# Fitting a minibinder to a halobacterial methyltransferase

This site on a type 11 methyltransferase from Halobacteria poses a mixed chemical problem. Its strands present backbone groups that need hydrogen-bond partners and hydrophobic side chains that need cover, while charged residues lie close by. A binder must accommodate all of these at once.

Target sequence: MHEFYQKKGVPENVDLVTSDVADLPFDDGAIDAAFSTMTYHEFASDESLAEIRRVLAADGRLVIVDWAATGTGENGPPVDERYSADEAVEALRDAGFTIEHEAVRPETFLLIATLE

Starting minibinder, 81 residues: QRFEKVIGFDPPFPSGPGVEIWPYRGRASDFAAEVVKKNFKNASEKLKRRALFMIEEAREEIEDPEIKSVFSAMAEALREL

Folding the sequences together gives this model.
Amino acid sequence: MHEFYQKKGVPENVDLVTSDVADLPFDDGAIDAAFSTMTYHEFASDESLAEIRRVLAADGRLVIVDWAATGTGENGPPVDERYSADEAVEALRDAGFTIEHEAVRPETFLLIATLE
Amino acid sequence: QRFEKVIGFDPPFPSGPGVEIWPYRGRASDFAAEVVKKNFKNASEKLKRRALFMIEEAREEIEDPEIKSVFSAMAEALREL
Repeated sequence: MHEFYQKKGVPENVDLVTSDVADLPFDDGAIDAAFSTMTYHEFASDESLAEIRRVLAADGRLVIVDWAATGTGENGPPVDERYSADEAVEALRDAGFTIEHEAVRPETFLLIATLE
Repeated sequence: QRFEKVIGFDPPFPSGPGVEIWPYRGRASDFAAEVVKKNFKNASEKLKRRALFMIEEAREEIEDPEIKSVFSAMAEALREL
């Protein structure tokens, strides 16, 4: 769904706002790198990961940092709102990504993924 | 490795769900700093500290210099707010 929207609080130079990562407005292979911090748990789905994979260039990178469900909730949102690193890895692999790097800390995880 | 066409899925906003997509042509670290400045300019101190905590934890684990520079730029931008 690529509808033009009213831009709230970010009026200049923003081309679009979307709440649905499952329908990205880019051609296949158009993007060199995609960065997600604090948002994976809000958009994670088979459809969103397939779209990210579609738009990434063959040598592109997906970088995900989010709160880890294995944490205590001390330094972030409640753990029931989170994914574990293992769940994210499984979802990425199921979508066809190769995990280039994984780091898990008590409250956060980092994944760097490639199309291989 | 250089990144010339980058997208970011923006951090949480105060007012609800949404992923802002920011196509950018140029250095990913410059883009990342601009995104942080725009998205966090009105953020609470609590939200900024949580974001900085997460970004610094990731930066410490990243060895790729291009990716690490993106996280360094985000952290620097957050500290300046």

All structures and binding changes here are computed predictions, not measurements. Each variant is made from the working design, the best so far, and compared with it. Only improvements are carried forward. Residues belong to the binder unless marked as the target's.

## The strands and their connecting loop

With Phe9→Tyr in strand 1, the predicted grip on the target neither tightens nor loosens. Phenylalanine nestles among target Val21, Leu24, Phe43 and Ile52 and pairs its backbone with target Phe35. Tyrosine only grazes target Thr37, Thr39 and Glu42. Its hydroxyl may suit the oily pocket poorly, but the contacts do not explain why leaving costs nothing.

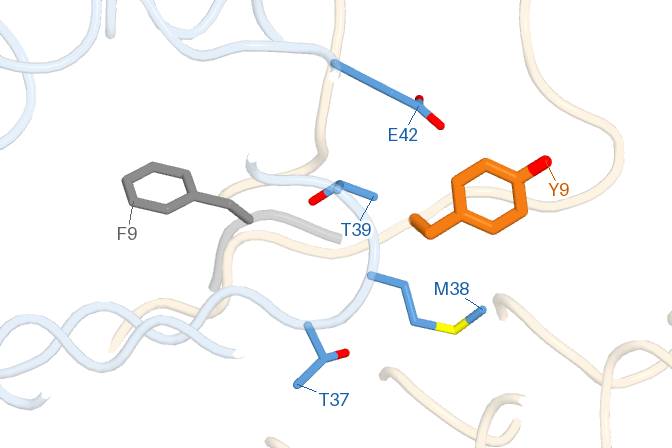
Phe9→Tyr near target Thr37, Thr39 and Glu42, with the old binder overlaid on the new pose, the old side chain gray, the new one orange and target residues blue. Dashes in these pictures mark polar contacts in a single prediction; the description keeps to bonds found in a majority of the models.

Once Val19→Ser is made in the loop, the modelled interaction is preserved. Valine brushes target Ser19, whereas serine forms a backbone hydrogen bond with it, which may simply replace a bond to water.

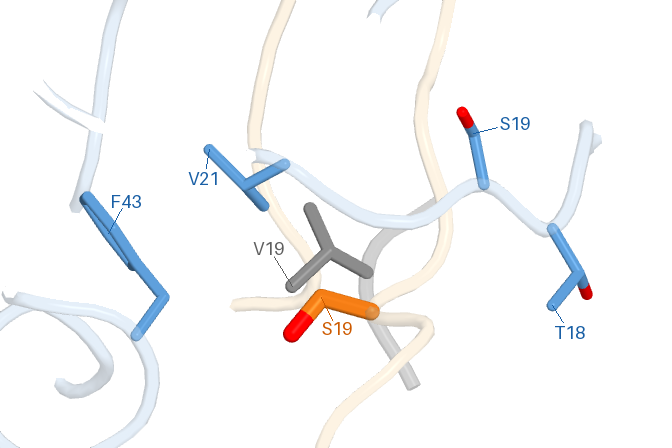
Val19→Ser beside target Thr18, Ser19 and Val21.

The binder carrying Glu20→Asp in strand 2 matches the working design in predicted binding. The shorter acid turns a faint contact with target Thr18 into a hydrogen bond, without evident benefit.

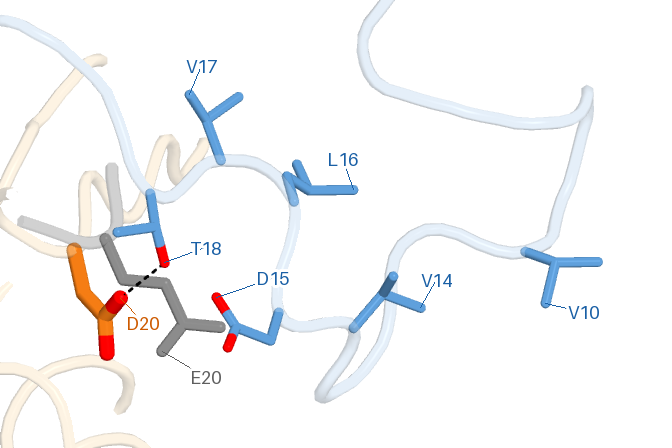
Glu20→Asp near target Leu16, Val17 and Thr18.

The outcome of Val19→His is no real change in computed binding. Histidine makes the same backbone bond as serine and also rests against target Val21. In this pose, the position seems tolerant of both size and polarity.

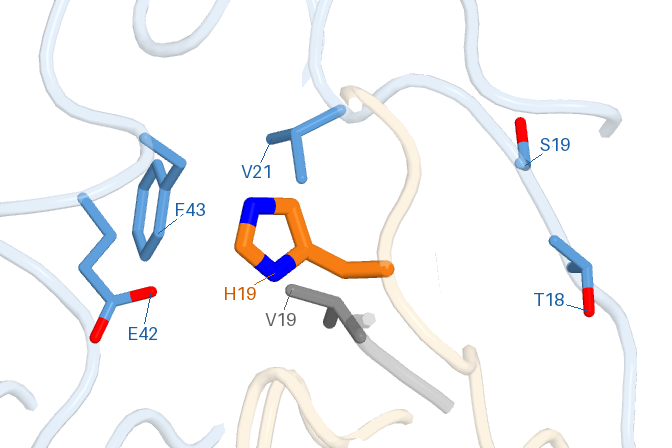
Val19→His with target Ser19, Val21 and Phe43.

## Helix 2 and the strand region

Combining the loop mutations Gly18→Thr and Val19→Ile with Glu61→Val in helix 2 leaves the expected grip unchanged. Thr18 gains contact with target Ser19, and Ile19 behaves much as histidine does. Val61 keeps the backbone bond to target His101 but gives up glutamate's salt bridge to target Arg105. Gains and losses may cancel.

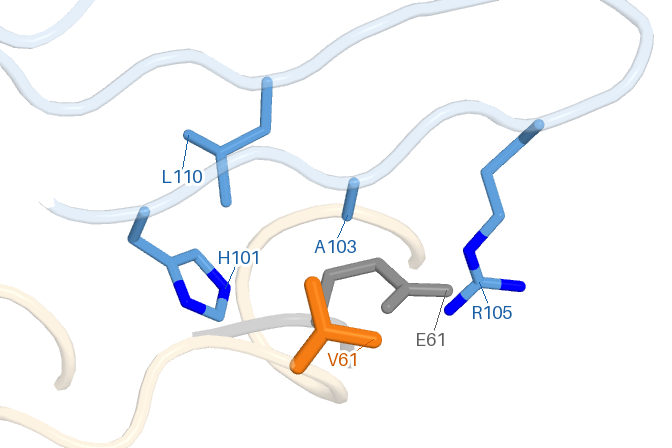
Glu61→Val near target His101, Ala103 and Arg105.

Once Glu60→Asn is made in helix 2, the predicted interaction is undermined. Glutamate forms a salt bridge with target Arg105, while neutral asparagine finds no lasting partner. Glu57 also loses its bridge to that arginine, so the cost plausibly comes from disturbing the acidic cluster more widely.

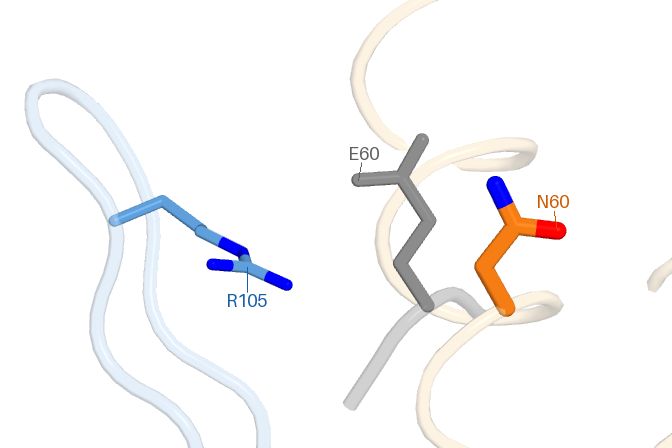
Glu60→Asn beside target Arg105.

A variant carrying Phe9→Glu, Glu20→His and Glu57→Asn equals the working design in modelled binding. Glu9 lies outside the hydrophobic pocket, and His20 takes over the backbone pairing with target Phe35. Asn57 holds target Arg105 by a hydrogen bond instead of a salt bridge. The binder adopts a different pose, so the tie says little about any one mutation.

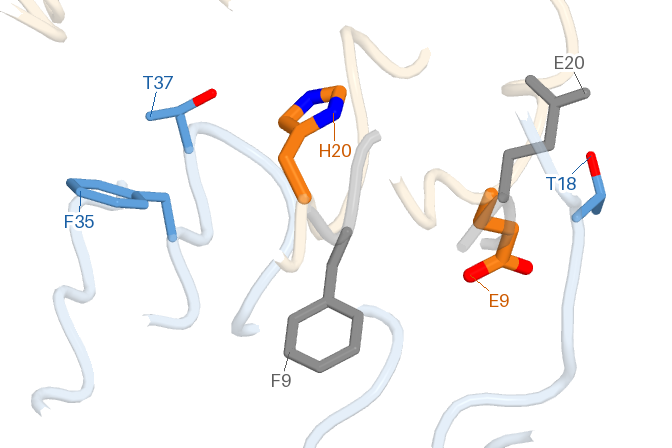
Phe9→Glu and Glu20→His with target Thr18, Phe35 and Thr37, the old binder overlaid on the new pose.

Arg50→Glu in helix 2 brings no real change in predicted binding. Both side chains lie against target Trp67, and glutamate hydrogen-bonds to the backbone of target Gly76. Since the charge can be reversed, covering the tryptophan may matter more.

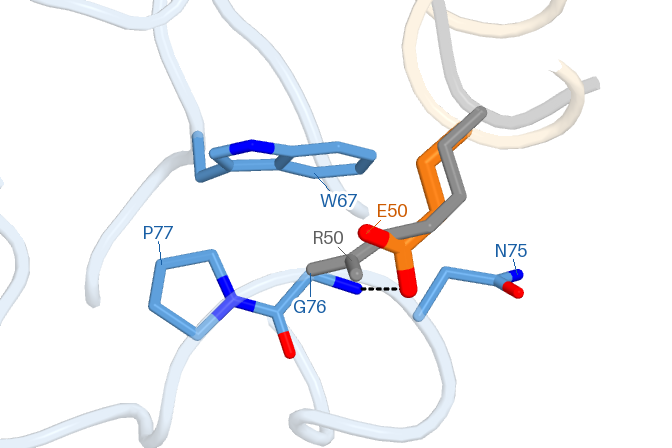
Arg50→Glu near target Trp67 and Gly76.

With Gln1→Lys, Pro11→His and Glu57→Gln, the computed grip holds steady. At the N-terminus, Lys1 replaces a hydrogen bond to target Asp59 with salt bridges to target Asp32 and Asp59. His11 in strand 1 sits more firmly on target Thr39, while Gln57 trades the salt bridge to target Arg105 for a hydrogen bond. Together, these exchanges yield no advantage.

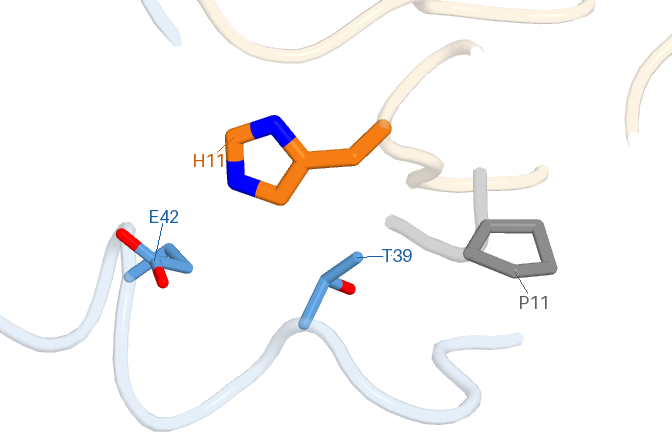
Pro11→His near target Thr39 and Glu42, the old binder overlaid on the new pose.

## Strand 1 and the helical face

Once Asp10→Phe is made in strand 1, the predicted interaction is strengthened, and this becomes the working design. Aspartate hardly reaches target Thr39, whereas phenylalanine lies against target Thr37. The Phe9 backbone switches a bond from target Thr39 to Thr37, and Val19 meets target Phe43. Replacing a charge that is costly to bury probably helps the strand settle.

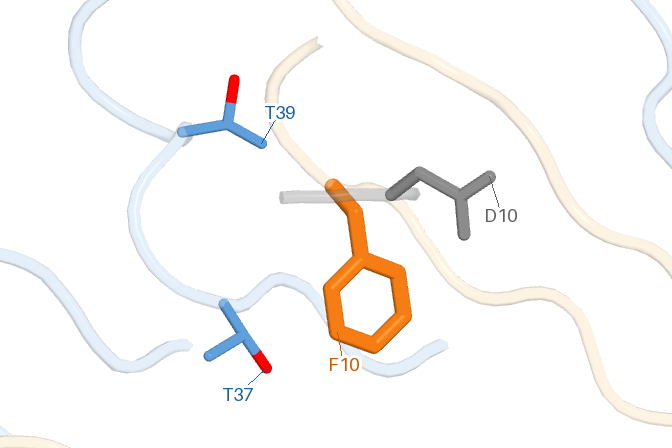
Asp10→Phe with target Thr37 and Thr39.

The binder carrying Pro11→Met, Phe53→Gln and Ala58→Phe falls far below the working design in predicted binding. Met11 contacts target Thr39 and Glu42, where proline covers target Met38 and Thr39. In helix 2, Gln53 abandons phenylalanine's contacts with target Trp67 and Asn75. Ala58 rests only on target Val65, but Phe58 spreads as far as target Arg105 and Leu110. That bulk may pry the helix away, since Arg50 also leaves target Trp67, although no mutation can be blamed alone.

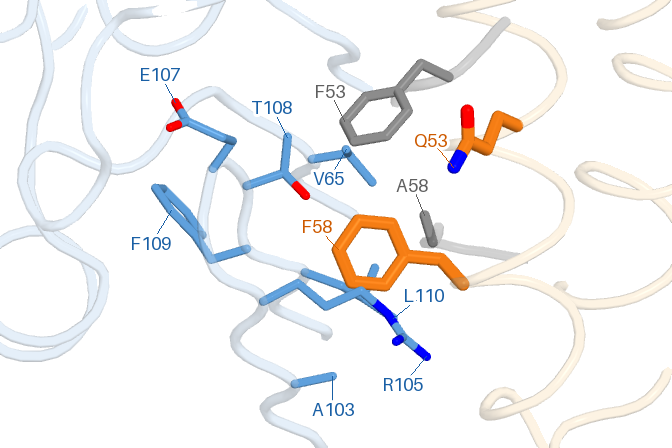
Ala58→Phe and Phe53→Gln near target Val65, Arg105, Thr108 and Leu110.

The outcome of Gly8→Leu, Pro17→Lys and Val35→Ile is a gain in computed binding, and all are kept. Leu8 in strand 1 covers target Phe35, which glycine scarcely touches. In the loop, proline's glancing contact with target Glu42 gives way to a salt bridge from Lys17 to target Glu81. Ile35 in helix 1 has no stable target contact. Both added burial and charge pairing could contribute.

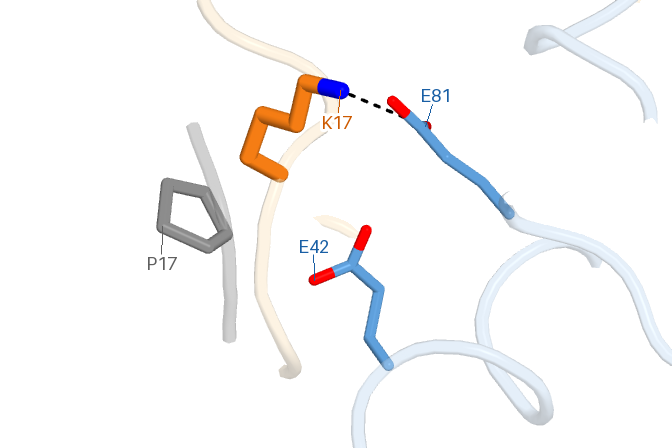
Pro17→Lys with target Glu42 and Glu81.

## The flanking loops, helix 3 and strand 2

The modelled grip of the Phe3→Tyr, Glu20→Ser and Tyr24→Trp variant is neither tighter nor looser. Near the N-terminus, Tyr3 retains most of phenylalanine's contacts and hydrogen-bonds to target Arg61. In strand 2, Ser20 loses contact with target Leu16, and Trp24, like tyrosine, does not engage the target. The small changes may offset each other.

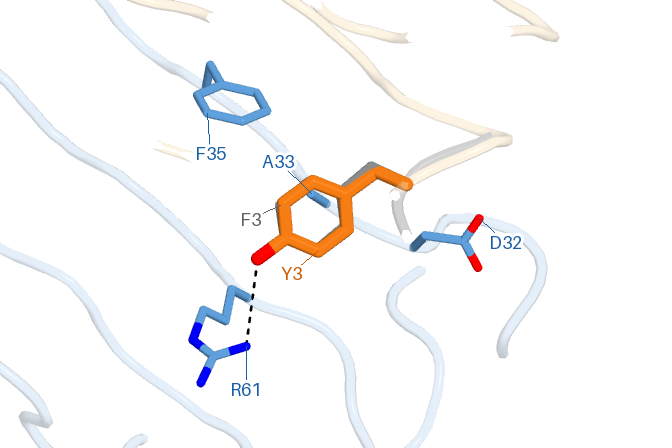
Phe3→Tyr among target Asp32, Ala33, Phe35 and Arg61.

Once Met74→Ala is made in helix 3, the interaction is predicted to weaken. Methionine only skims target Thr37, so losing that touch explains little. Elsewhere, Gly18 loses backbone bonds to target Thr39 and Glu42 while strand 1 gains contacts. Methionine may support the interface from within the binder.

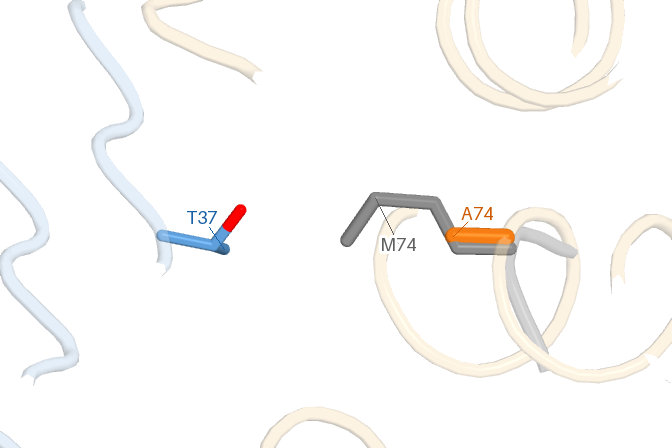
Met74→Ala near target Thr37.

The binder carrying Lys17→Leu, Phe40→Tyr and Ala51→Glu underperforms the working design in computed binding. Leu17 exchanges the salt bridge to target Glu81 for contact with target Phe43. Tyr40 in helix 1 draws back from target Met38, and Glu51 in helix 2 adds a hydrogen bond to target Thr37. The pose shifts, and Phe10 leaves that threonine. Either the lost charge pair or the rearrangement could be responsible.

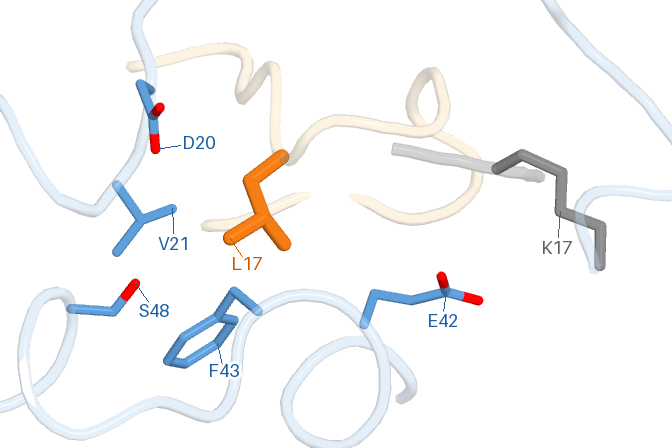
Lys17→Leu near target Val21, Glu42 and Phe43, the old binder overlaid on the new pose.

Pro11→Leu, Pro23→Lys and Tyr24→Ala together bring a gain in predicted binding and enter the working design. Leu11 touches the target less than proline does, and Ala24 merely brushes target Asn13 and Val14. Lys23 keeps proline's contact with target Phe26 and adds backbone pairing with target Asp15.

Strand 1 also slips by one residue: Leu8 takes the place first held by Ile7, Phe10 occupies the original Phe9 pocket, and Phe3 lets go. Proline lacks a backbone NH and restricts the chain, so removing it may free the strands to pair better, though the mutations are not tested separately.

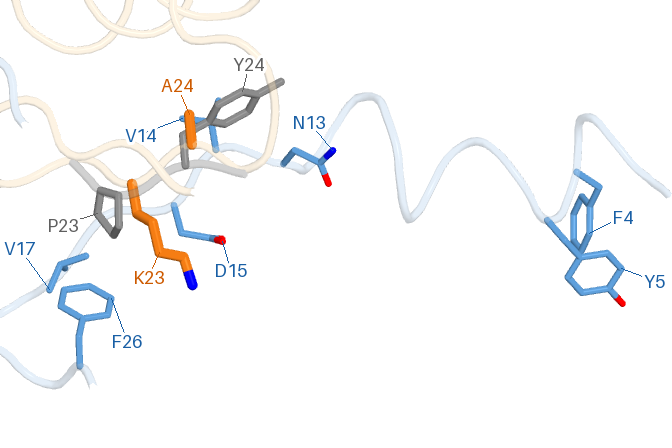
Pro23→Lys and Tyr24→Ala near target Asn13, Val14, Asp15 and Phe26.

## The whole interface

This last variant is the best overall, with far better predicted binding than the start. It carries Gly8→Leu, Asp10→Phe, Pro11→Leu, Pro17→Lys, Pro23→Lys, Tyr24→Ala and Val35→Ile.

Final sequence: QRFEKVILFFLPFPSGKGVEIWKARGRASDFAAEIVKKNFKNASEKLKRRALFMIEEAREEIEDPEIKSVFSAMAEALREL

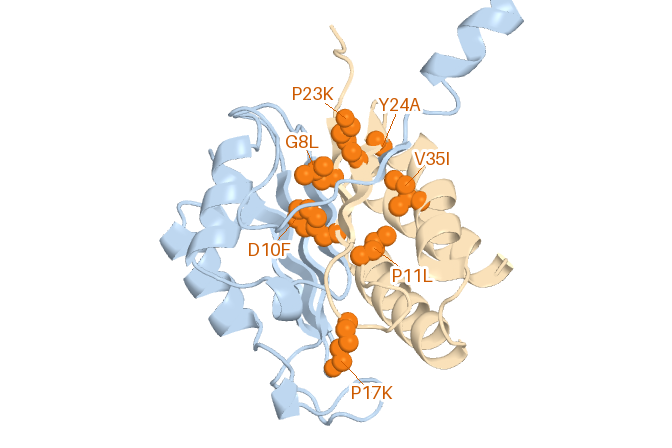
The final complex, with the target pale blue, the binder pale orange and side chains that differ from the start as orange spheres.

The predictions favor strands that pair with the target's backbone while covering its hydrophobic side chains. In strand 1, that means leucine at 8 against target Phe26 and Ile31, and phenylalanine at 10 among target Val21, Phe43 and Ile52. Only the gain at position 10 is isolated. A proline-free strand 2 pairs along target Asn13 to Val17, and a positive charge at loop position 17 may help.

On the helices, the favored designs keep Phe53 and Met54 against target Trp67, a small residue at 58, acids at 57, 60 and 61 around target Arg105, and hydrophobic Ile67 and Phe71 over target Val63. The predictions argue against neutralizing Glu60, trimming Met74, or combining bulk at 58 with loss of the ring at 53, and they give little reward for a lone added hydrogen bond.